# Side-chain substitutions in a minibinder designed against BolA

The target is the cell division protein BolA from Pseudomonadota.

Target sequence: MTSAGPDLQAVLAERLAALEPARLELIDESHLHAGHAGARGGARHFRVRIVSKQFQGLGTLARHRLVYDCVRDLMPHPIHALAIEAGTPPIEGFS

Starting binder sequence: GPLSEEERMELINAIAQLKWLIENMPERAARDYAEEAMESMSRAMLERLLRAMERFEEEKRRAGNERAARIARAVVRQIRRRLYGQ

The two are predicted to dock like this:
Amino acid sequence: MTSAGPDLQAVLAERLAALEPARLELIDESHLHAGHAGARGGARHFRVRIVSKQFQGLGTLARHRLVYDCVRDLMPHPIHALAIEAGTPPIEGFS
Amino acid sequence: GPLSEEERMELINAIAQLKWLIENMPERAARDYAEEAMESMSRAMLERLLRAMERFEEEKRRAGNERAARIARAVVRQIRRRLYGQ
Repeated sequence: MTSAGPDLQAVLAERLAALEPARLELIDESHLHAGHAGARGGARHFRVRIVSKQFQGLGTLARHRLVYDCVRDLMPHPIHALAIEAGTPPIEGFS
Repeated sequence: GPLSEEERMELINAIAQLKWLIENMPERAARDYAEEAMESMSRAMLERLLRAMERFEEEKRRAGNERAARIARAVVRQIRRRLYGQ
């Protein structure tokens, strides 16, 4: 990361690496919440699409908690909100 | 009434984030998040959020977590204000 300051998306990805995701997609949705009021303060909103074996057997709230715990130092500032879509890998079926 | 899939996902995310903020962050963080999240919620979503936060408050009080219970109560009051106009 070579920007003038840390790239927030890159930092978020580094934190979420702890969940060993099979897939990880980060989408900056700040513009969807950026009515004039939403643009004040530079609040960032991200959508997190993440697939990890570590979610196996966990309900939605437990999966979300694992994600929030990974990024604790980024919330609520600079990340105001995360929209989390958390899944498990496909089961290897037949060979 | 029933929620659309998008409303349901938004509600689930808001409940999860509020619970986490109440347990882990200063009260102001939870209250500020709640205020913004509710701006986009329908009445049906607000009613469900209210019930979820009332249950969460009771859970924390029964567990002896008075700090989390008090913050949850403050959020419940915010939701009630929006639903009922004070």

All structures and outcomes here come from comparing computed models of the complex, and none is measured.

## 1. Positions 17, 32 and 36

For binder glutamine 17 to lysine, aspartate 32 to asparagine and glutamate 36 to arginine, the prediction is greatly impaired binding. In the starting design, Gln17 hydrogen-bonds to the backbone of target His80 and Leu82, and Glu36 to target His45 and His80. Lysine and arginine side chains cannot accept hydrogen bonds, which may explain why the variant has no reliable placement. The starting design remains the incumbent, the best so far.

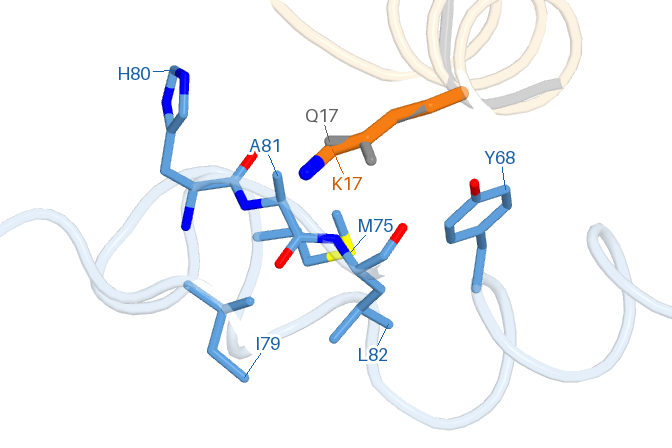
Glutamine 17 to lysine on the earlier pose, with the old side chain gray, the new one orange and target residues, including Tyr68 and His80, blue. Here and below, any dashes link polar atoms that lie close in one sampled model; some don't hold up in repeat predictions, and the text doesn't count them.

## 2. Positions 17, 25 and 77

Upon changing binder glutamine 17 to leucine, methionine 25 to glutamate and arginine 77 to glutamate, the complex is predicted to form far less readily. Leucine lacks the hydrogen-bonding amide, and glutamate brings charge to where Met25 rests on nonpolar target Met75 and Pro76. Either could be costly, but the new geometry is uncertain. The incumbent stays.

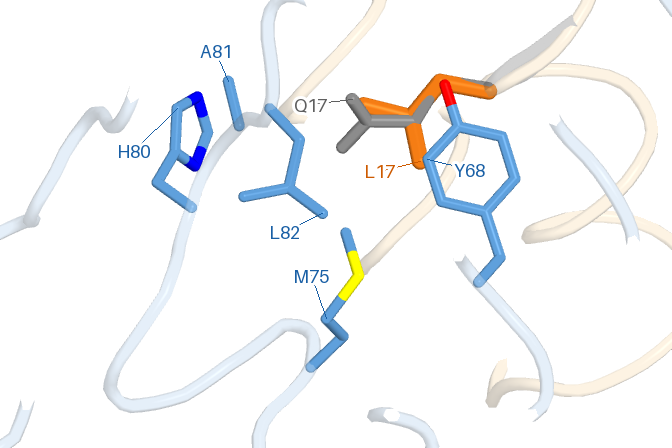
Glutamine 17 to leucine on the earlier pose, near target Tyr68, His80 and Leu82.

## 3. Positions 12, 17 and 36

Following isoleucine 12 to lysine, glutamine 17 to isoleucine and glutamate 36 to histidine, the binder is expected to bind much less tightly. Position 12 leaves target Thr60, position 36 leaves target His45 and His80, and Ile17 now meets target His64. The binder shifts, and its Asn13 loses a hydrogen bond to the backbone of target Ile84, suggesting that the replaced residues help to hold it in register. Nothing is retained.

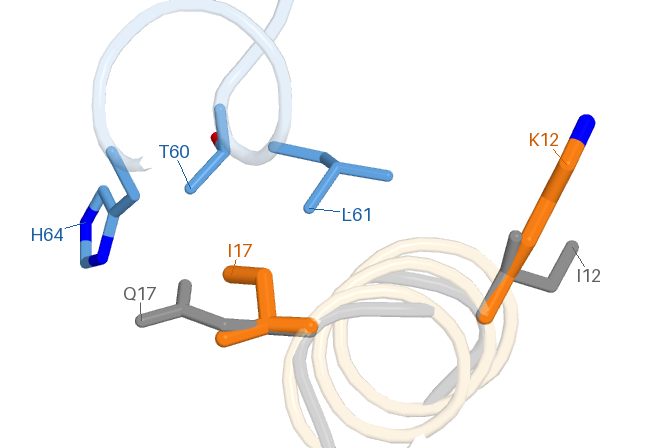
Glutamine 17 to isoleucine and isoleucine 12 to lysine near target Thr60, Leu61 and His64, with the old binder laid onto the new pose.

## 4. Positions 38, 61 and 74

Modelling binder methionine 38 to isoleucine, arginine 61 to lysine and alanine 74 to valine gives severely impaired binding. None of the original residues steadily touches the target, so contacts do not explain the result. Isoleucine and valine branch near the backbone and might unsettle their helices. The incumbent stands.

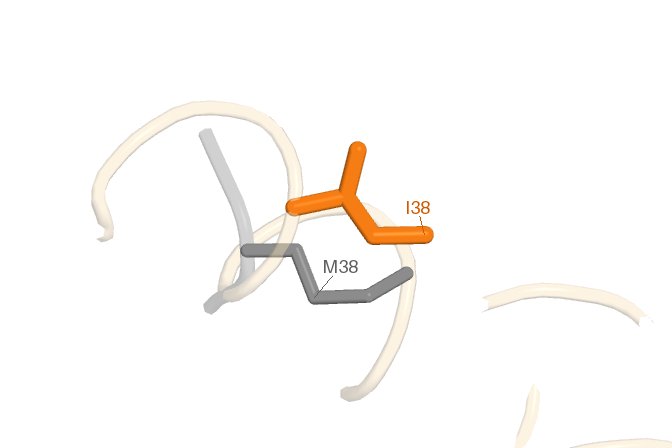
Methionine 38 to isoleucine on the earlier pose, with no target residue close enough to draw.

## 5. Positions 16, 29 and 36

With binder alanine 16 to glycine, alanine 29 to serine and glutamate 36 to lysine, the complex is expected to form much less readily, and no dependable arrangement emerges. The alanines lie against target His64 and Pro76, respectively. Glycine removes a methyl group and tends to loosen helices, serine adds polarity, and lysine probably forfeits the hydrogen bonds to target His45 and His80. The variant is dropped.

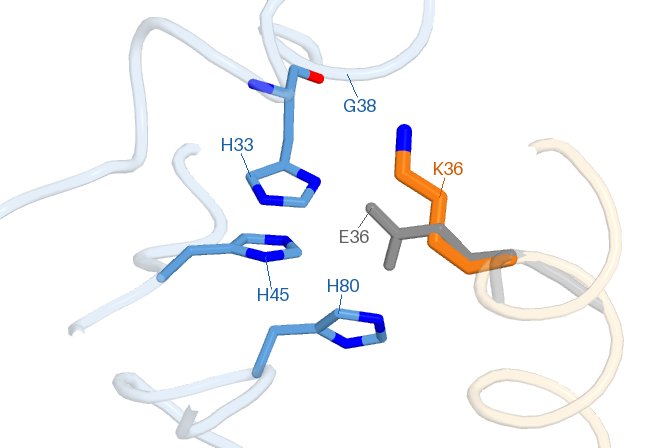
Glutamate 36 to lysine on the earlier pose, near target His33, His45 and His80.

## 6. Positions 17, 21 and 82

Following glutamine 17 to leucine, leucine 21 to tyrosine and arginine 82 to lysine, the binder is predicted to bind more tightly. Leu17 stays against target Tyr68, Met75 and Ala81 but gives up glutamine's hydrogen bonds to the target backbone. Where Leu21 has no steady partner, Tyr21 reaches target Met75 and Pro76 and hydrogen-bonds to the backbone of target His80. Binder position 82 remains uninvolved.

Tyrosine plausibly takes over part of glutamine's polar role while burying more surface. This could explain why Leu17 fares better here than in variant 2, although no substitution is isolated. All three carry forward in the new incumbent.

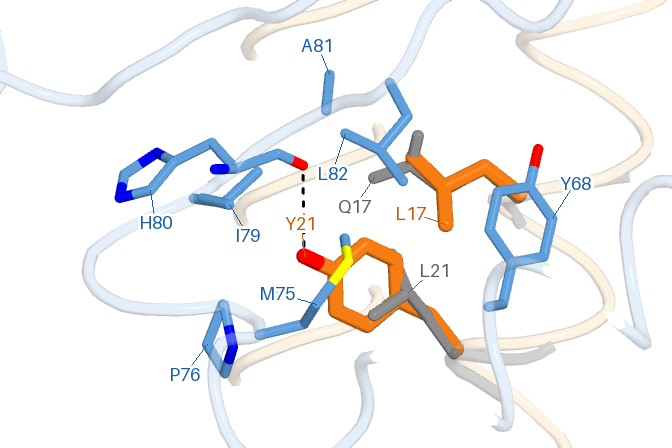
Glutamine 17 to leucine and leucine 21 to tyrosine, near target Tyr68, Met75, Pro76 and His80.

## 7. Positions 38, 40 and 73

For binder methionine 38 to isoleucine, serine 40 to arginine and arginine 73 to lysine, the computed result is greatly impaired binding. The replaced residues have no lasting target contacts to account for this. Ile38 recurs from variant 4, making it a suspect, though an unproven one. The incumbent is kept.

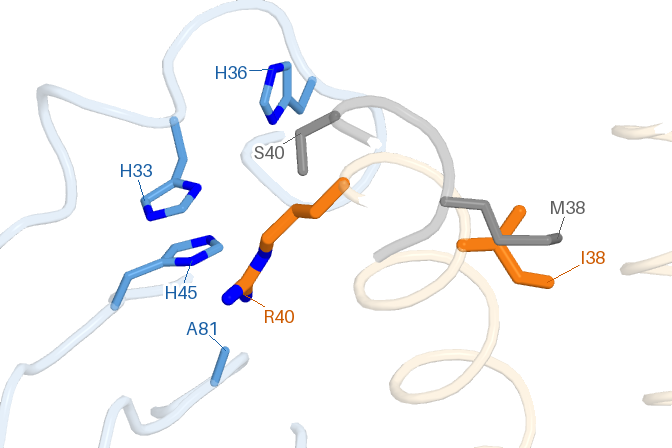
Serine 40 to arginine and methionine 38 to isoleucine, with target His33, His36, His45 and Ala81.

## 8. Positions 16, 25 and 40

Upon changing binder alanine 16 to phenylalanine, methionine 25 to glutamine and serine 40 to tyrosine, the modelled complex forms far less readily and lacks a trustworthy geometry. Ala16 sits against target His64 and Tyr68, where a ring may require rearrangement. Glutamine is also a more polar partner than methionine for target Met75. None is adopted.

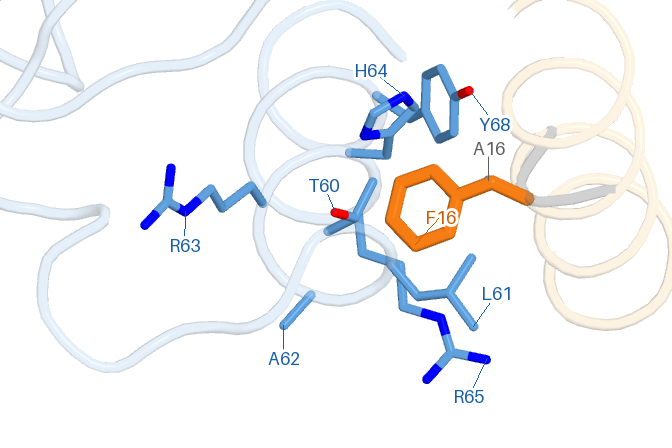
Alanine 16 to phenylalanine on the earlier pose, near target Leu61, His64 and Tyr68.

## 9. Positions 12, 16 and 23

After isoleucine 12 to asparagine, alanine 16 to glutamate and glutamate 23 to arginine, the binder is expected to hold the target much less tightly, and its placement is unresolved. Glu23 forms a salt bridge with target Arg65, so arginine would turn attraction into repulsion. Glu16 might also bury a charge. The incumbent stays.

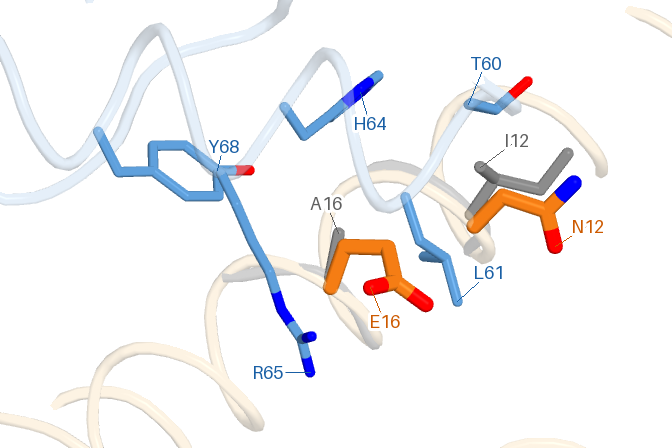
Alanine 16 to glutamate and isoleucine 12 to asparagine on the earlier pose, near target Thr60, His64 and Tyr68.

## 10. Positions 23, 33 and 36

The prediction for binder glutamate 23 to phenylalanine, tyrosine 33 to glutamine and glutamate 36 to leucine is sharply impaired binding, without a well-defined complex. Nonpolar side chains can preserve neither the Glu23 salt bridge to target Arg65 nor the Glu36 hydrogen bond to target His80, which probably contributes. Tyr33 only grazes the target in the incumbent, which stands.

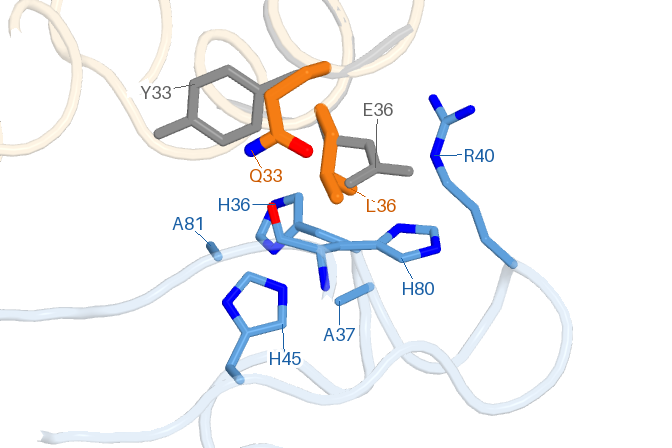
Glutamate 36 to leucine and tyrosine 33 to glutamine on the earlier pose, near target His45, His80 and Ala81.

## 11. Positions 16, 33 and 40

With binder alanine 16 to serine, tyrosine 33 to phenylalanine and serine 40 to tyrosine, the complex is predicted to form much less readily, with no clear docking arrangement. A hydroxyl at position 16 may go unsatisfied beside target His64 and Tyr68. However, the bulky Tyr40 is shared with variant 8 and could equally be responsible. The variant is set aside.

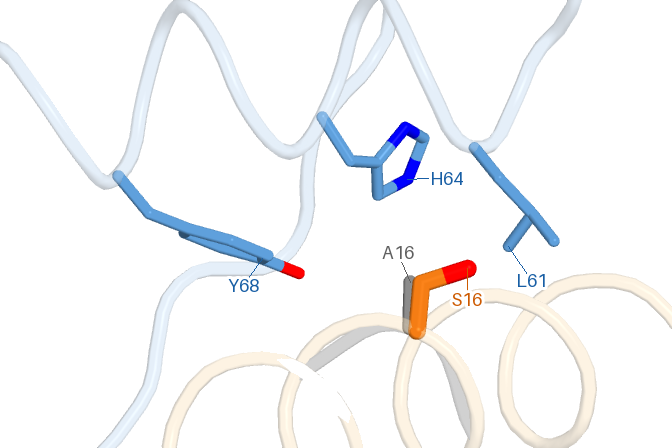
Alanine 16 to serine on the earlier pose, near target Leu61, His64 and Tyr68.

## 12. Positions 20, 39 and 85

Following tryptophan 20 to phenylalanine, glutamate 39 to arginine and glycine 85 to tyrosine, the binder is predicted to bind far less tightly. Phe20 still lies against target Tyr68, Arg72 and Met75, but lacks the indole NH that hydrogen-bonds to target Asp69. Position 39 loses its contact with target His36, and Tyr85 finds no partner. Aromatic packing alone may be insufficient at position 20, though the charge reversal at 39 could also matter. The incumbent remains.

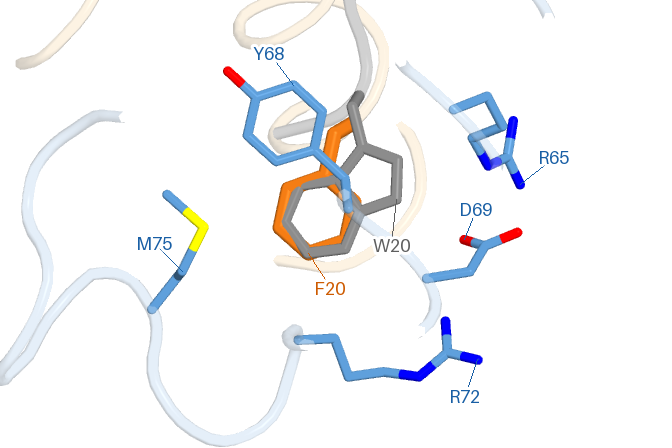
Tryptophan 20 to phenylalanine, near target Tyr68, Asp69, Arg72 and Met75.

## 13. Positions 21, 23 and 39

Modelling binder tyrosine 21 to phenylalanine, glutamate 23 to glutamine and glutamate 39 to arginine yields greatly impaired binding. Phe21 still touches target Pro76 but loses target Met75 and, lacking a hydroxyl, the hydrogen bond to target His80. Gln23 cannot form the salt bridge to target Arg65, and Arg39 only brushes target His36. These losses suggest that similar shape cannot replace matched polar groups. Nothing carries forward.

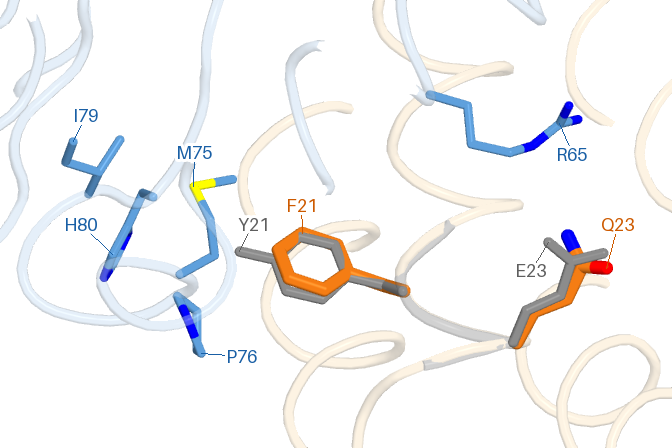
Tyrosine 21 to phenylalanine and glutamate 23 to glutamine, near target Arg65, Pro76 and His80.

## 14. Positions 24, 25 and 40

Upon changing binder asparagine 24 to glutamine, methionine 25 to glutamate and serine 40 to arginine, the complex is expected to form far less readily, and its structure is uncertain. A longer amide may misalign the Asn24 hydrogen bond to target Arg72, while Glu25 again brings charge toward target Met75. The incumbent is kept.

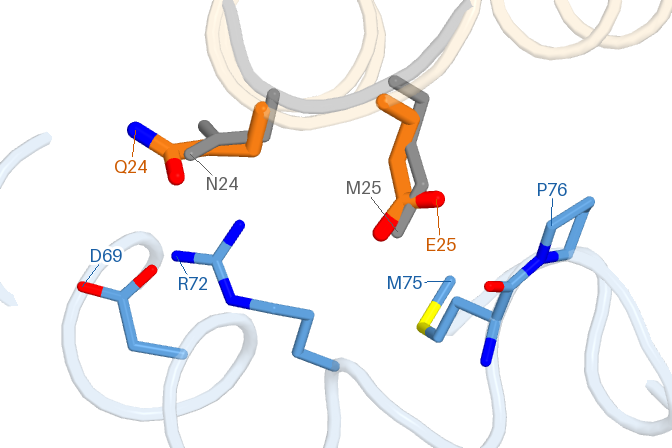
Methionine 25 to glutamate and asparagine 24 to glutamine on the earlier pose, near target Arg72, Met75 and Pro76.

## 15. Positions 9, 19 and 26

After methionine 9 to glutamate, lysine 19 to leucine and proline 26 to tyrosine, the binder is expected to bind more tightly. Unlike Pro26, Tyr26 reaches from the loop to target Pro76, and aromatic faces generally pair well with proline rings. Binder Ile12, Ala29 and Tyr33 also settle against target Thr60, Pro76 and Ala81, respectively, while some contacts lapse, including that of binder Met25 with target Met75.

Neither Glu9 nor Leu19 steadily touches the target, so Tyr26 offers the most direct explanation, but their effects cannot be separated. This variant becomes the incumbent.

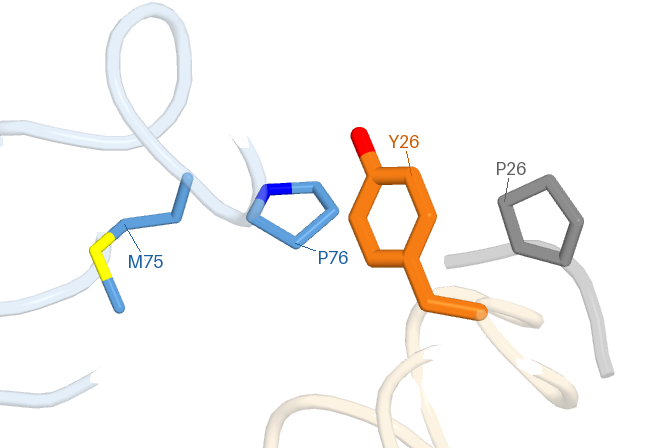
Proline 26 to tyrosine, beside target Met75 and Pro76.

## 16. Positions 15, 16 and 24

For binder isoleucine 15 to methionine, alanine 16 to valine and asparagine 24 to isoleucine, computed binding is greatly impaired. Position 15 loses target Leu61, while Val16 touches target Leu61 and Tyr68 as well as His64. Ile24 meets target Arg72 without asparagine's hydrogen bond, and binder Glu36 loses its bond to target His33. The added nonpolar contact apparently fails to compensate. The incumbent stays.

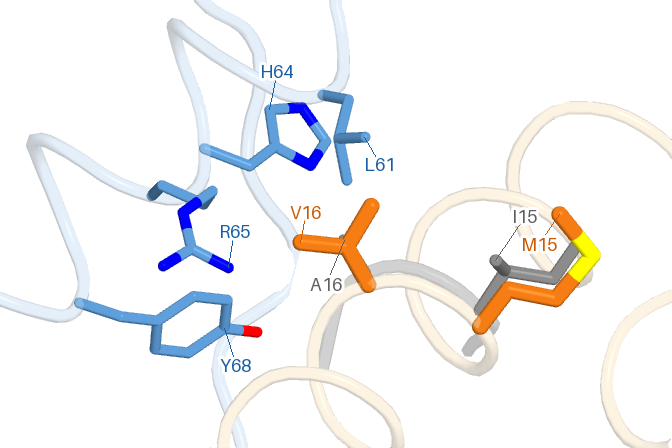
Alanine 16 to valine and isoleucine 15 to methionine, near target Leu61, His64 and Tyr68.

## 17. Positions 16, 19 and 23

With binder alanine 16 to tryptophan, leucine 19 to tyrosine and glutamate 23 to glutamine, the complex is predicted to form less readily. Trp16 spreads over target Thr60, Leu61 and His64 and hydrogen-bonds to that threonine, so a large residue can be accommodated. However, binder Ile12 loses target Thr60, and the salt bridge to target Arg65 disappears, which may outweigh the gains. The variant is not adopted.

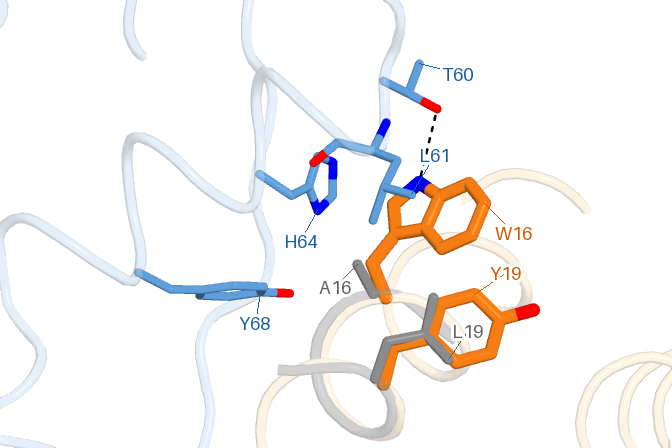
Alanine 16 to tryptophan and leucine 19 to tyrosine, near target Thr60, Leu61 and His64.

## 18. Positions 13, 16 and 24

Following asparagine 13 to leucine, alanine 16 to phenylalanine and asparagine 24 to serine, the binder is predicted to bind much less tightly and cannot be reliably positioned. Leucine cannot reproduce the Asn13 hydrogen bond to the backbone of target Ile84, and serine may fall short of target Arg72. Phe16, shared with variant 8, may contribute too. The incumbent stands.

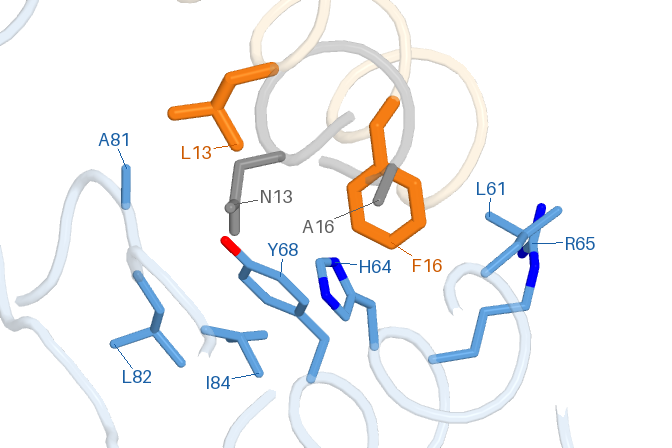
Alanine 16 to phenylalanine and asparagine 13 to leucine on the earlier pose, near target His64, Tyr68 and Ile84.

## The resulting design

The best design is variant 15, which also carries the substitutions of variant 6 and is predicted to bind far better than the starting design.

Final binder sequence: GPLSEEEREELINAIALLLWYIENMYERAARDYAEEAMESMSRAMLERLLRAMERFEEEKRRAGNERAARIARAVVRQIRRKLYGQ

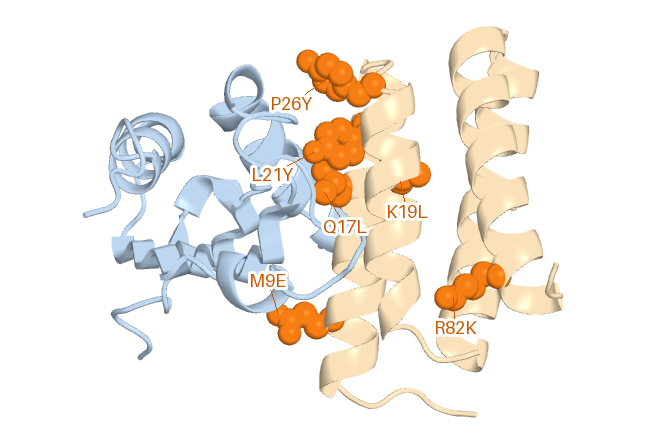
The final complex, with the target pale blue, the binder pale orange and side chains that differ from the start as orange spheres.

## What BolA wants from a binder

The predictions favor a first helix that combines nonpolar packing with well-placed hydrogen bonds. Binder Leu17, Trp20 and Tyr21 together cover target Tyr68, Met75, Pro76 and Ala81, while the two aromatic residues also hydrogen-bond to target Asp69 and the His80 backbone. Binder Tyr26 and Ala29 add packing around target Pro76, and Ile12, Ile15 and Ala16 meet target Thr60, Leu61 and His64. No variant replacing Ala16 improves the prediction, although size alone does not explain this.

Around this core, the favored binder residues are polar: asparagine at 13 for the backbone of target Ile84, asparagine at 24 for target Arg72, and glutamate at 23 for target Arg65. On the second helix, glutamate at 36 engages target His33, His45 and His80, and glutamate at 39 engages target His36.

The predictions disfavor neutralizing or reversing these acids, removing the hydrogen-bond donors at binder positions 20 and 21, making position 25 polar, and introducing isoleucine at 38 or a large residue at 40. Because every variant combines substitutions, each of these preferences remains an inference.